User: The target is a DUF1476 domain-containing protein from the Rhizobium/Agrobacterium group.

Target sequence: MGLRQRGKALENLYFHEEELSFRLHGMRSRLMGLWAASLMQKDDANSYAGEIVAASIGREGDDAMFNKLHDDFVAAGVGITDDVIHDQMTNLLRCAADELRNGIAQFDSKRAA

Starting antibody Fv, numbered sequentially along each chain: VH: QVQLVQSGAEVKKPGASVKVSCKASGYTFTDELIHWVRQAPGQGLEWMGRIYLKKGITKYAPRLQDRVTMTRDTSTSTVYMELSSLRSEDTAVYYCARQRVSRRYYSNTLDYWGQGTTVTVSS VL: DVVMTQSPLSLPVTLGQPASISCKSSQSLKRYLGIQSLNWFQQRPGQSPRRLIYKASDRDSGVPDRFSGSGSGTDFTLKISRVEAEDVGVYYCMQTLQAPHTFGQGTRLEIK

Here is the predicted structure of the unmutated complex.
Amino acid sequence: MGLRQRGKALENLYFHEEELSFRLHGMRSRLMGLWAASLMQKDDANSYAGEIVAASIGREGDDAMFNKLHDDFVAAGVGITDDVIHDQMTNLLRCAADELRNGIAQFDSKRAA
Amino acid sequence: QVQLVQSGAEVKKPGASVKVSCKASGYTFTDELIHWVRQAPGQGLEWMGRIYLKKGITKYAPRLQDRVTMTRDTSTSTVYMELSSLRSEDTAVYYCARQRVSRRYYSNTLDYWGQGTTVTVSS
Amino acid sequence: DVVMTQSPLSLPVTLGQPASISCKSSQSLKRYLGIQSLNWFQQRPGQSPRRLIYKASDRDSGVPDRFSGSGSGTDFTLKISRVEAEDVGVYYCMQTLQAPHTFGQGTRLEIK
């Protein structure tokens, strides 16, 4: 078990954790978009959710998503406060984690068969 | 002290345009909306539209959306409402009114009004 | 559009007596958190409108406590417990639920 082999194992673990984190935050961003679209009574909730996912991509991801939601709620005349947006970001991260976990468990079960 | 100060009275001919200003005093516009409401002589109140000052995003009453334009200048804390293709039925007092974006929705819709600007459209 | 209907449209009242104004909406004004999206305004002769009540029942700063608002859903009431001379004017309800925002026709309060 050489230094090269240990370095490769750490590298593989690091990439896997980043992939899961990226998928988790993408799922949360979509859920945030669907939630917000419902409150704003958007005709196409999936299109709006895509806008929120797109806004969340990048270095300032969560801050960019928050600012877009704030501005869109104000422009639409929906009385959702910043505290409510922050609470939903936490709540829907948990929901996204549950959905991701269930999907991984179902996938692993099928493979084992 | 929050004050909304509007431009002076205007007399216009049919087919012309009018541009009314609304200037905030006592604070700086940051995260607020300005609404425009008009009142024809002896009549009730009619909502015309609003502008979100931070982003410049507007929402207009469908009856007026083809003729109304709202803009803002955040550096001077001033909002403008322009109504084109004027008709005699556009004769009214035009009010601007504030909606603050606050931590709570409930405290903020049309809490302060400008003094009104009389626009008279006659041939 | 949400239609707002006020009654009565004309309200002559004796000084010191109560007054009551009804406002009905064509659909519920209740928002996501249960907030009633209904404001009341007073317009004295020759003046700009002044907000009296927001969220159907919350009195604005500096509004006398003889003014009260109540109601929910589609039925709302503004009450003045004891009318004073300075209460003369036109009273409007306004829905803030959705654009285009709409007002009632107005109720003209006059002293007999």

All structures and binding effects here are computed predictions, not measurements.

The first step changes heavy aspartate 31 to glycine, valine 101 to leucine and tyrosine 105 to valine. The originals respectively hydrogen-bond to target His70, rest against Val74 and graze Thr81. Does this tend to improve or spoil binding?

Model: It tends to spoil predicted binding, so the starting design remains the current lead. No reliable pose emerges, and no single edit can be blamed.

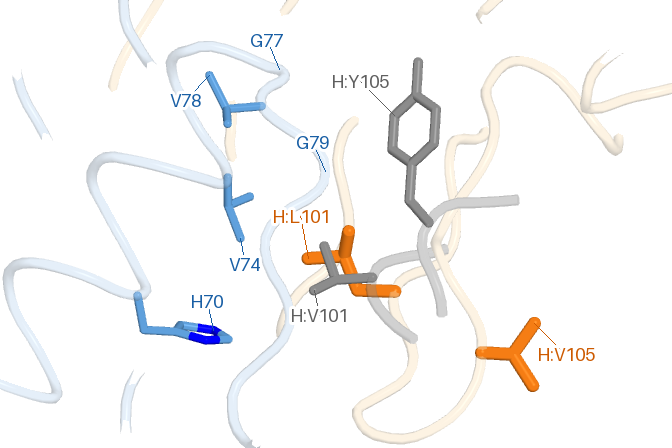
Heavy valine 101 to leucine and tyrosine 105 to valine, with old side chains gray, new ones orange and target residues, including His70 and Val74, blue. Throughout, dashed lines are the polar contacts of just the one model drawn; the discussion ignores those that don't recur across predictions.

User: Heavy Asp31 bonds to target His70, heavy Tyr52 bonds to target Asp71 and covers Val74 and Ala75, and heavy Lys55 salt-bridges target Asp71. Would heavy aspartate 31 to asparagine, tyrosine 52 to leucine and lysine 55 to phenylalanine hurt?

Model: Yes, they are predicted to hurt and are dropped. The pose is uncertain, but target Asp71 may suffer from losing polar partners.

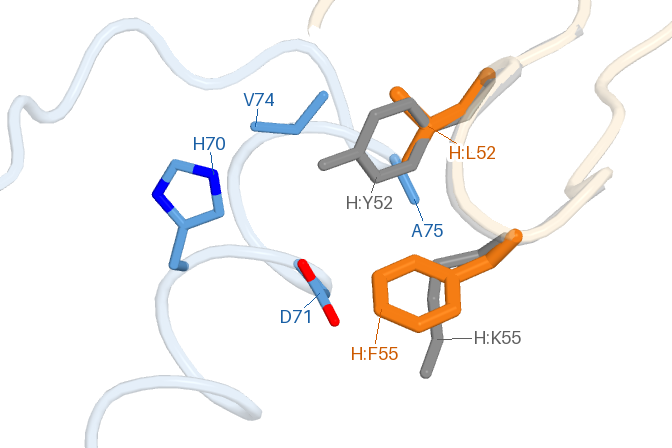
Heavy tyrosine 52 to leucine and lysine 55 to phenylalanine, overlaid on the earlier pose near target Asp71, Val74 and Ala75.

User: Light Tyr32 lies against target Leu39 and Ile80, while light Leu33 has no lasting contact. With light tyrosine 32 to leucine and leucine 33 to glutamine, is binding tighter or looser?

Model: Tighter, by prediction, making this the current lead. Light Leu32 keeps only target Leu39, light Gln33 reaches target Val84, and heavy Arg103 gains a backbone-to-backbone hydrogen bond with target Asp82. Removing the bulky ring may let the loops settle differently, though the edits are not separated here.

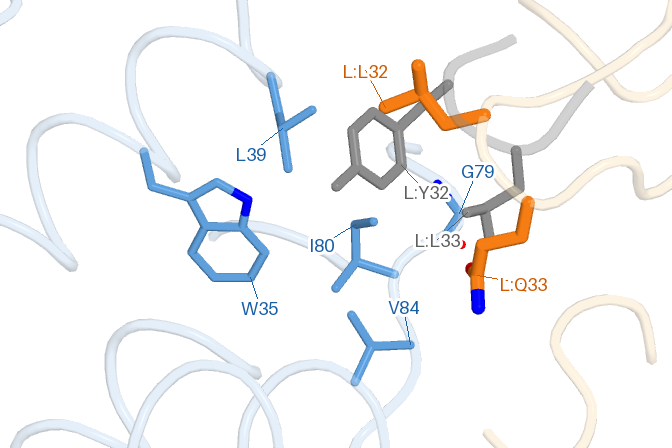
Light tyrosine 32 to leucine and leucine 33 to glutamine, near target Leu39, Ile80 and Val84.

User: Heavy Arg104 brushes target Thr81 and Asp83, and heavy Ser107 has no stable partner. Explain whether heavy arginine 104 to histidine with serine 107 to aspartate gains or loses affinity.

Model: It gains predicted affinity, and both edits carry forward. Heavy His104 hydrogen-bonds to target Asp83, and heavy Tyr106 meets target Gly77. Some contacts fade, including light Leu32 with target Leu39. Compact histidine may suit that aspartate better than flexible arginine, though heavy Asp107 could contribute without touching the target.

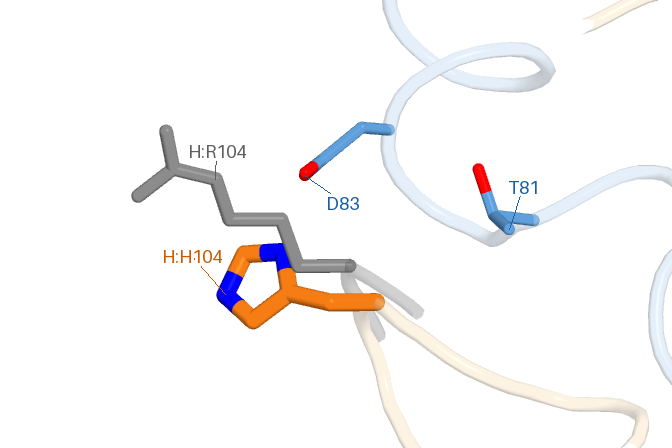
Heavy arginine 104 to histidine, beside target Thr81 and Asp83.

User: Light Gln33 now touches target Val84 and hydrogen-bonds to the Gly79 backbone. Could light glutamine 33 to leucine weaken the interaction?

Model: Yes, it is expected to, so glutamine stays. Leucine still reaches target Val84, but its side chain cannot hydrogen-bond, which suggests the amide matters.

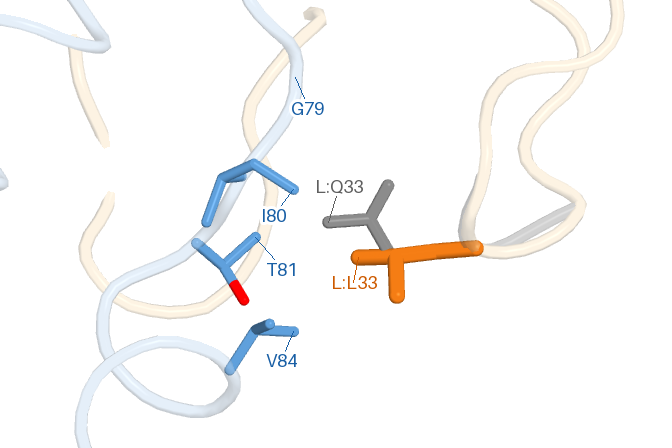
Light glutamine 33 to leucine, near target Gly79 and Val84.

User: I'm worried that heavy leucine 53 to valine, heavy isoleucine 57 to valine and light aspartate 60 to alanine might wreck binding. Only heavy Ile57 steadily touches the target, at Ala75. Should I be?

Model: No, modelled binding improves, and this becomes the current lead. Heavy Val57 keeps target Ala75, and the other edited residues stay out of contact. Heavy Arg103 loses a salt bridge to target Asp83, and heavy Tyr106 stops leaning on target Gly77. The contacts do not explain the gain.

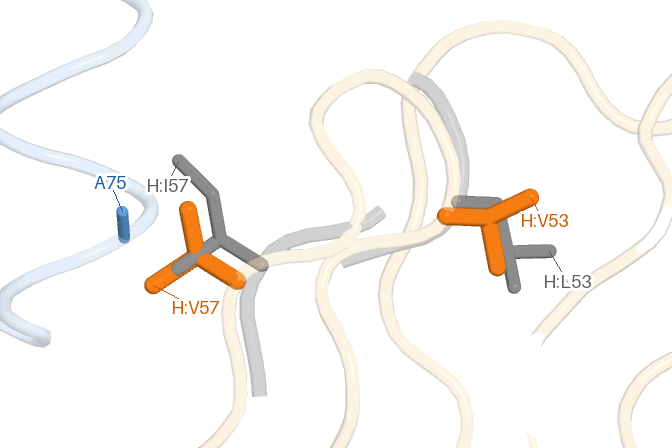
Heavy isoleucine 57 to valine and leucine 53 to valine, with target Ala75.

User: Heavy Arg50 hydrogen-bonds to the target's Ala75 backbone. Heavy Arg103 pairs backbones with target Asp82 and Asp83, also touching and salt-bridging Asp82. Do heavy arginine 50 to tyrosine and arginine 103 to tyrosine improve or spoil binding?

Model: They spoil computed binding and are discarded. The backbone bonds persist, and heavy Tyr50 and Tyr103 even reach target Gly77 and His86 respectively. Losing positive charge, including the salt bridge, may outweigh the added contact.

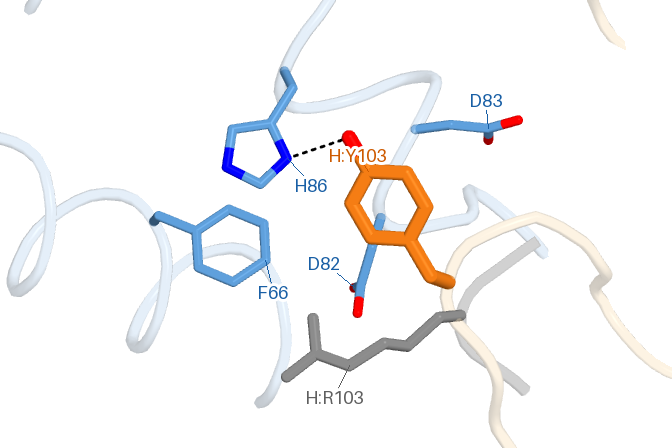
Heavy arginine 103 to tyrosine, near target Asp82, Asp83 and His86.

User: Heavy Lys55 lies along target Asp71, and heavy His104 bonds to target Asp83. Would heavy lysine 55 to histidine with histidine 104 to tyrosine hurt how the binder sticks?

Model: Yes, it is predicted to hurt badly, and the current lead stands. There is no dependable pose. Either edit might disturb the fit against its target aspartate.

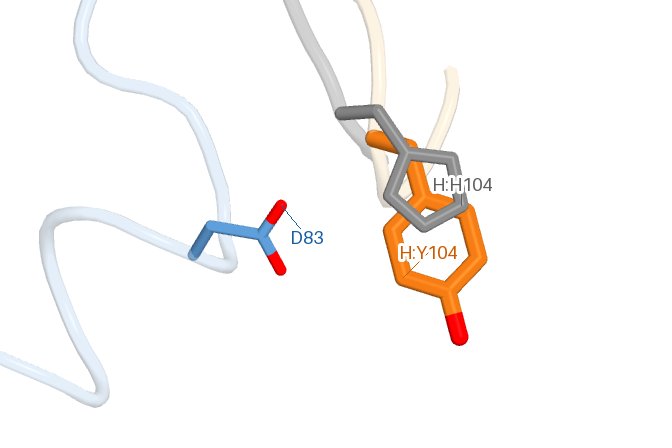
Heavy histidine 104 to tyrosine, beside target Asp83.

User: Light Arg31 rests against target Gly79. Relative to the current lead, is light arginine 31 to glycine tighter or looser?

Model: Tighter in the prediction, so it is kept. Glycine makes no lasting contact, but neighbouring light Leu32 now meets target Ile80. Less bulk or more backbone freedom probably lets that leucine settle.

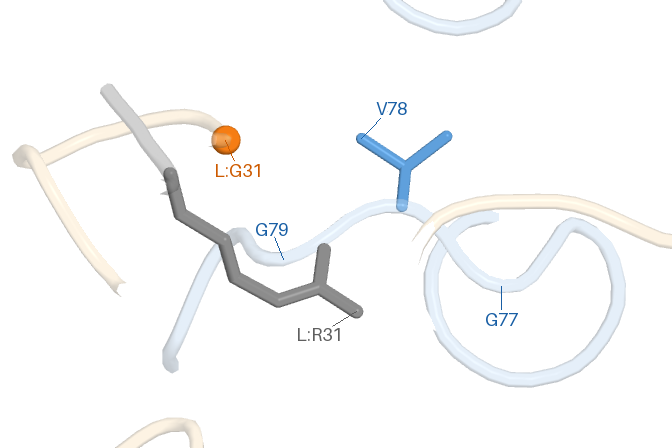
Light arginine 31 to glycine, near target Gly77, Val78 and Gly79.

User: Heavy Asp31 touches and bonds to target His70, and heavy Val101 sits against target Val74. Does heavy aspartate 31 to histidine with valine 101 to phenylalanine gain or lose affinity?

Model: It loses a great deal of predicted affinity and is dropped. The same contacts remain, so they offer no explanation. Crowding by phenylalanine or loss of the aspartate's charge could be responsible.

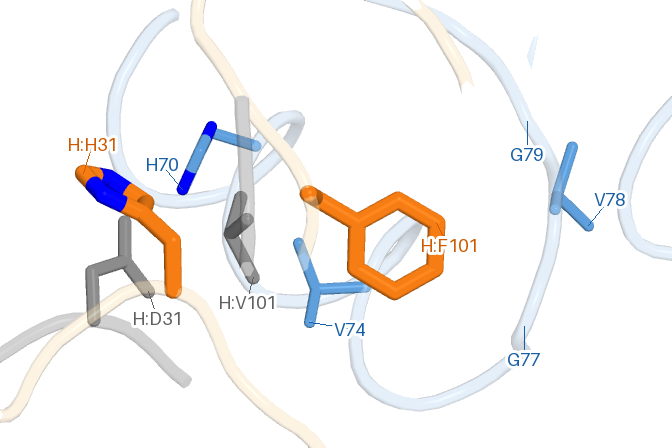
Heavy valine 101 to phenylalanine and aspartate 31 to histidine, near target His70 and Val74.

User: Heavy Arg50 holds the target's Ala75 backbone, and light Leu32 touches target Ile80. Could heavy arginine 50 to phenylalanine with light leucine 32 to isoleucine weaken the interaction?

Model: Yes, weaker binding is expected, so neither is kept. Heavy Phe50 lies against target Ala75 and Gly77 without hydrogen bonding, and light Ile32 touches target Leu39 and Ile80. Heavy Tyr106 also loses its bond to the target's Gly77 backbone. Contacts gained here and elsewhere apparently fail to compensate.

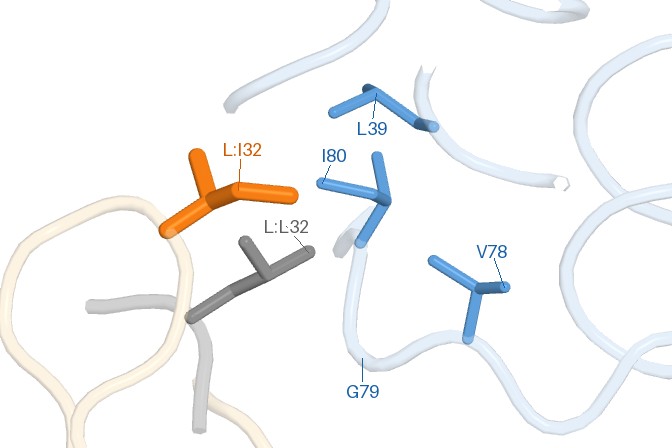
Light leucine 32 to isoleucine, near target Leu39 and Ile80.

User: Heavy Asp31 engages target His70, and heavy Leu33 presses on target Val74. Should I worry about heavy aspartate 31 to asparagine with leucine 33 to valine?

Model: Yes, binding is predicted to worsen sharply, so the current lead stays. Heavy Asn31 keeps only the hydrogen bond, and heavy Val33 scarcely reaches target Val74. Heavy Arg103 and His104 also loosen against target Asp82 and Asp83. Valine may be too short, though the lost charge could matter too.

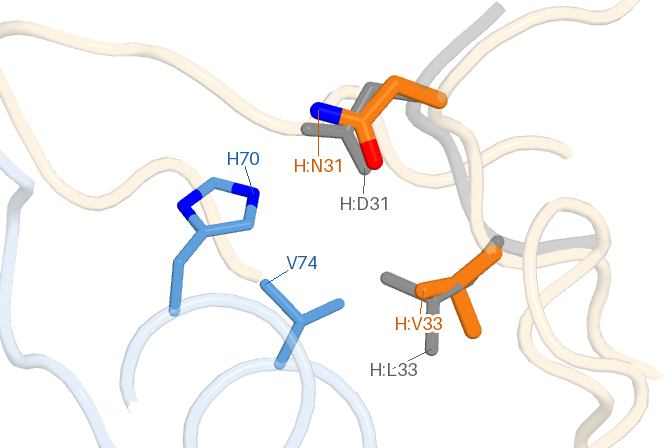
Heavy aspartate 31 to asparagine and leucine 33 to valine, beside target His70 and Val74.

User: Heavy Arg50, Tyr52 and His104 hydrogen-bond to target Ala75, Asp71 and Asp83 respectively. Do heavy arginine 50 to leucine, tyrosine 52 to threonine and histidine 104 to lysine tend to improve or spoil binding?

Model: They spoil predicted binding severely and are rejected. No trustworthy pose results. The shorter residues at heavy 50 and 52 plausibly cannot reach the target helix, but the edits cannot be judged separately.

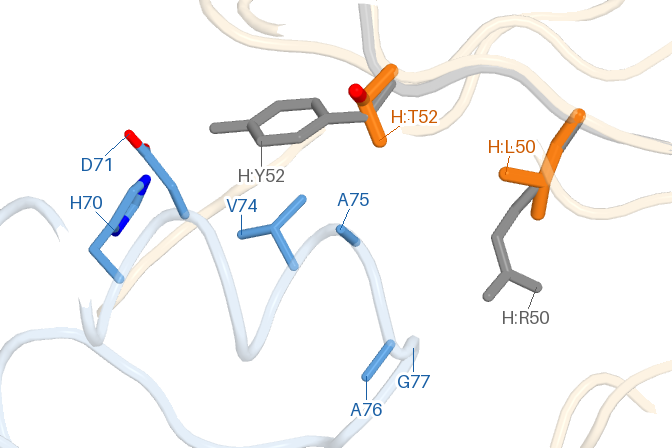
Heavy tyrosine 52 to threonine and arginine 50 to leucine, overlaid on the earlier pose near target Asp71, Val74 and Ala75.

User: Heavy Lys55 touches target Asp71, while heavy Tyr106 bonds to the target's Gly77 backbone and covers Val78 and Gly79. Would heavy lysine 55 to asparagine with tyrosine 106 to glycine hurt?

Model: Yes, a large loss is predicted, leaving the current lead unchanged. The binder cannot be placed reliably. Removing the ring may leave the target loop unsupported, though the lysine edit may share the blame.

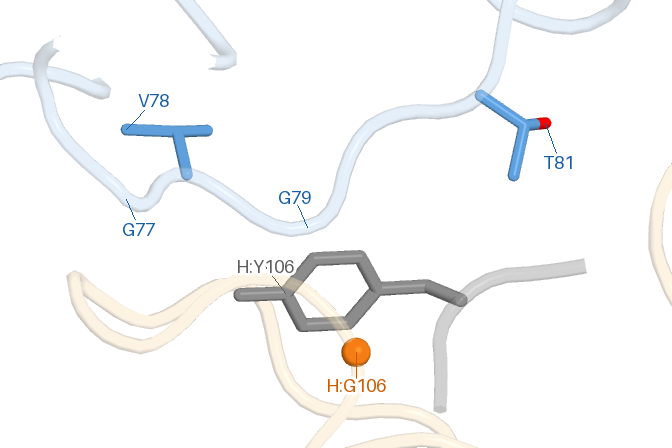
Heavy tyrosine 106 to glycine, near target Gly77, Val78 and Gly79.

User: Heavy Leu33 nestles against target Val74. Is heavy leucine 33 to glutamate tighter or looser?

Model: Far looser, by prediction, so leucine stays. No convincing pose emerges, but this edit stands alone, and burying a charge against a nonpolar valine is the likely cost.

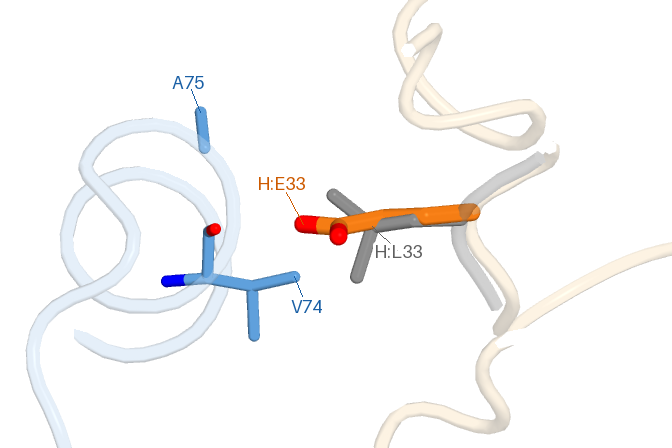
Heavy leucine 33 to glutamate, overlaid on the earlier pose beside target Val74 and Ala75.

User: Which design comes out best, and what does this target want?

Model: The best design combines heavy Val53, Val57, His104 and Asp107 with light Gly31, Leu32, Gln33 and Ala60. It is predicted to bind far better than the start, with a confidently modelled interface.

Its sequence: VH: QVQLVQSGAEVKKPGASVKVSCKASGYTFTDELIHWVRQAPGQGLEWMGRIYVKKGVTKYAPRLQDRVTMTRDTSTSTVYMELSSLRSEDTAVYYCARQRVSRHYYDNTLDYWGQGTTVTVSS VL: DVVMTQSPLSLPVTLGQPASISCKSSQSLKGLQGIQSLNWFQQRPGQSPRRLIYKASDRASGVPDRFSGSGSGTDFTLKISRVEAEDVGVYYCMQTLQAPHTFGQGTRLEIK

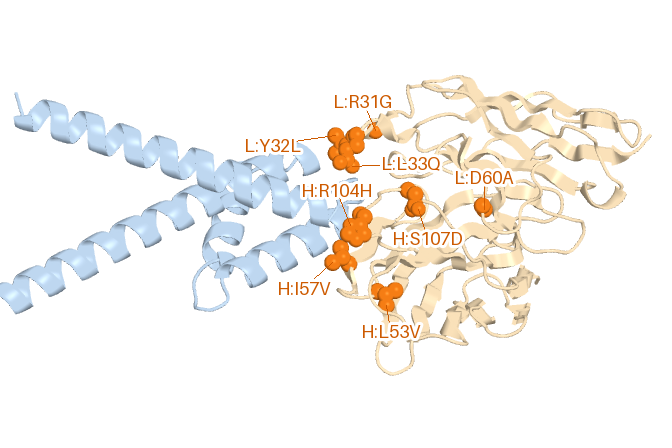
The whole final complex, with the target pale blue, the binder pale orange and side chains that differ from the start as orange spheres.

Around target Val74, the predictions favor moderately sized nonpolar residues: leucine at heavy 33 and, less certainly, valine at heavy 101. Polar partners surround them, with heavy Asp31 at target His70, heavy Tyr52, Lys54 and Lys55 at target Asp71, and heavy Arg50 at the target's Ala75 backbone.

Along the target's Gly77 to Ile80 loop, they favor aromatic heavy Tyr106, tiny light Gly31, nonpolar light Leu32 and polar light Gln33. Target Asp82 and Asp83 suit heavy Arg103 and His104.

They argue against an acidic residue at heavy 33, leucine at light 33, and trading the heavy 50 and 103 arginines for aromatic rings, even when contact grows. The preferences at heavy 33, light 31 and light 33 are the firmest, because single edits isolate them. The rest are inferred from grouped edits and modelled contacts.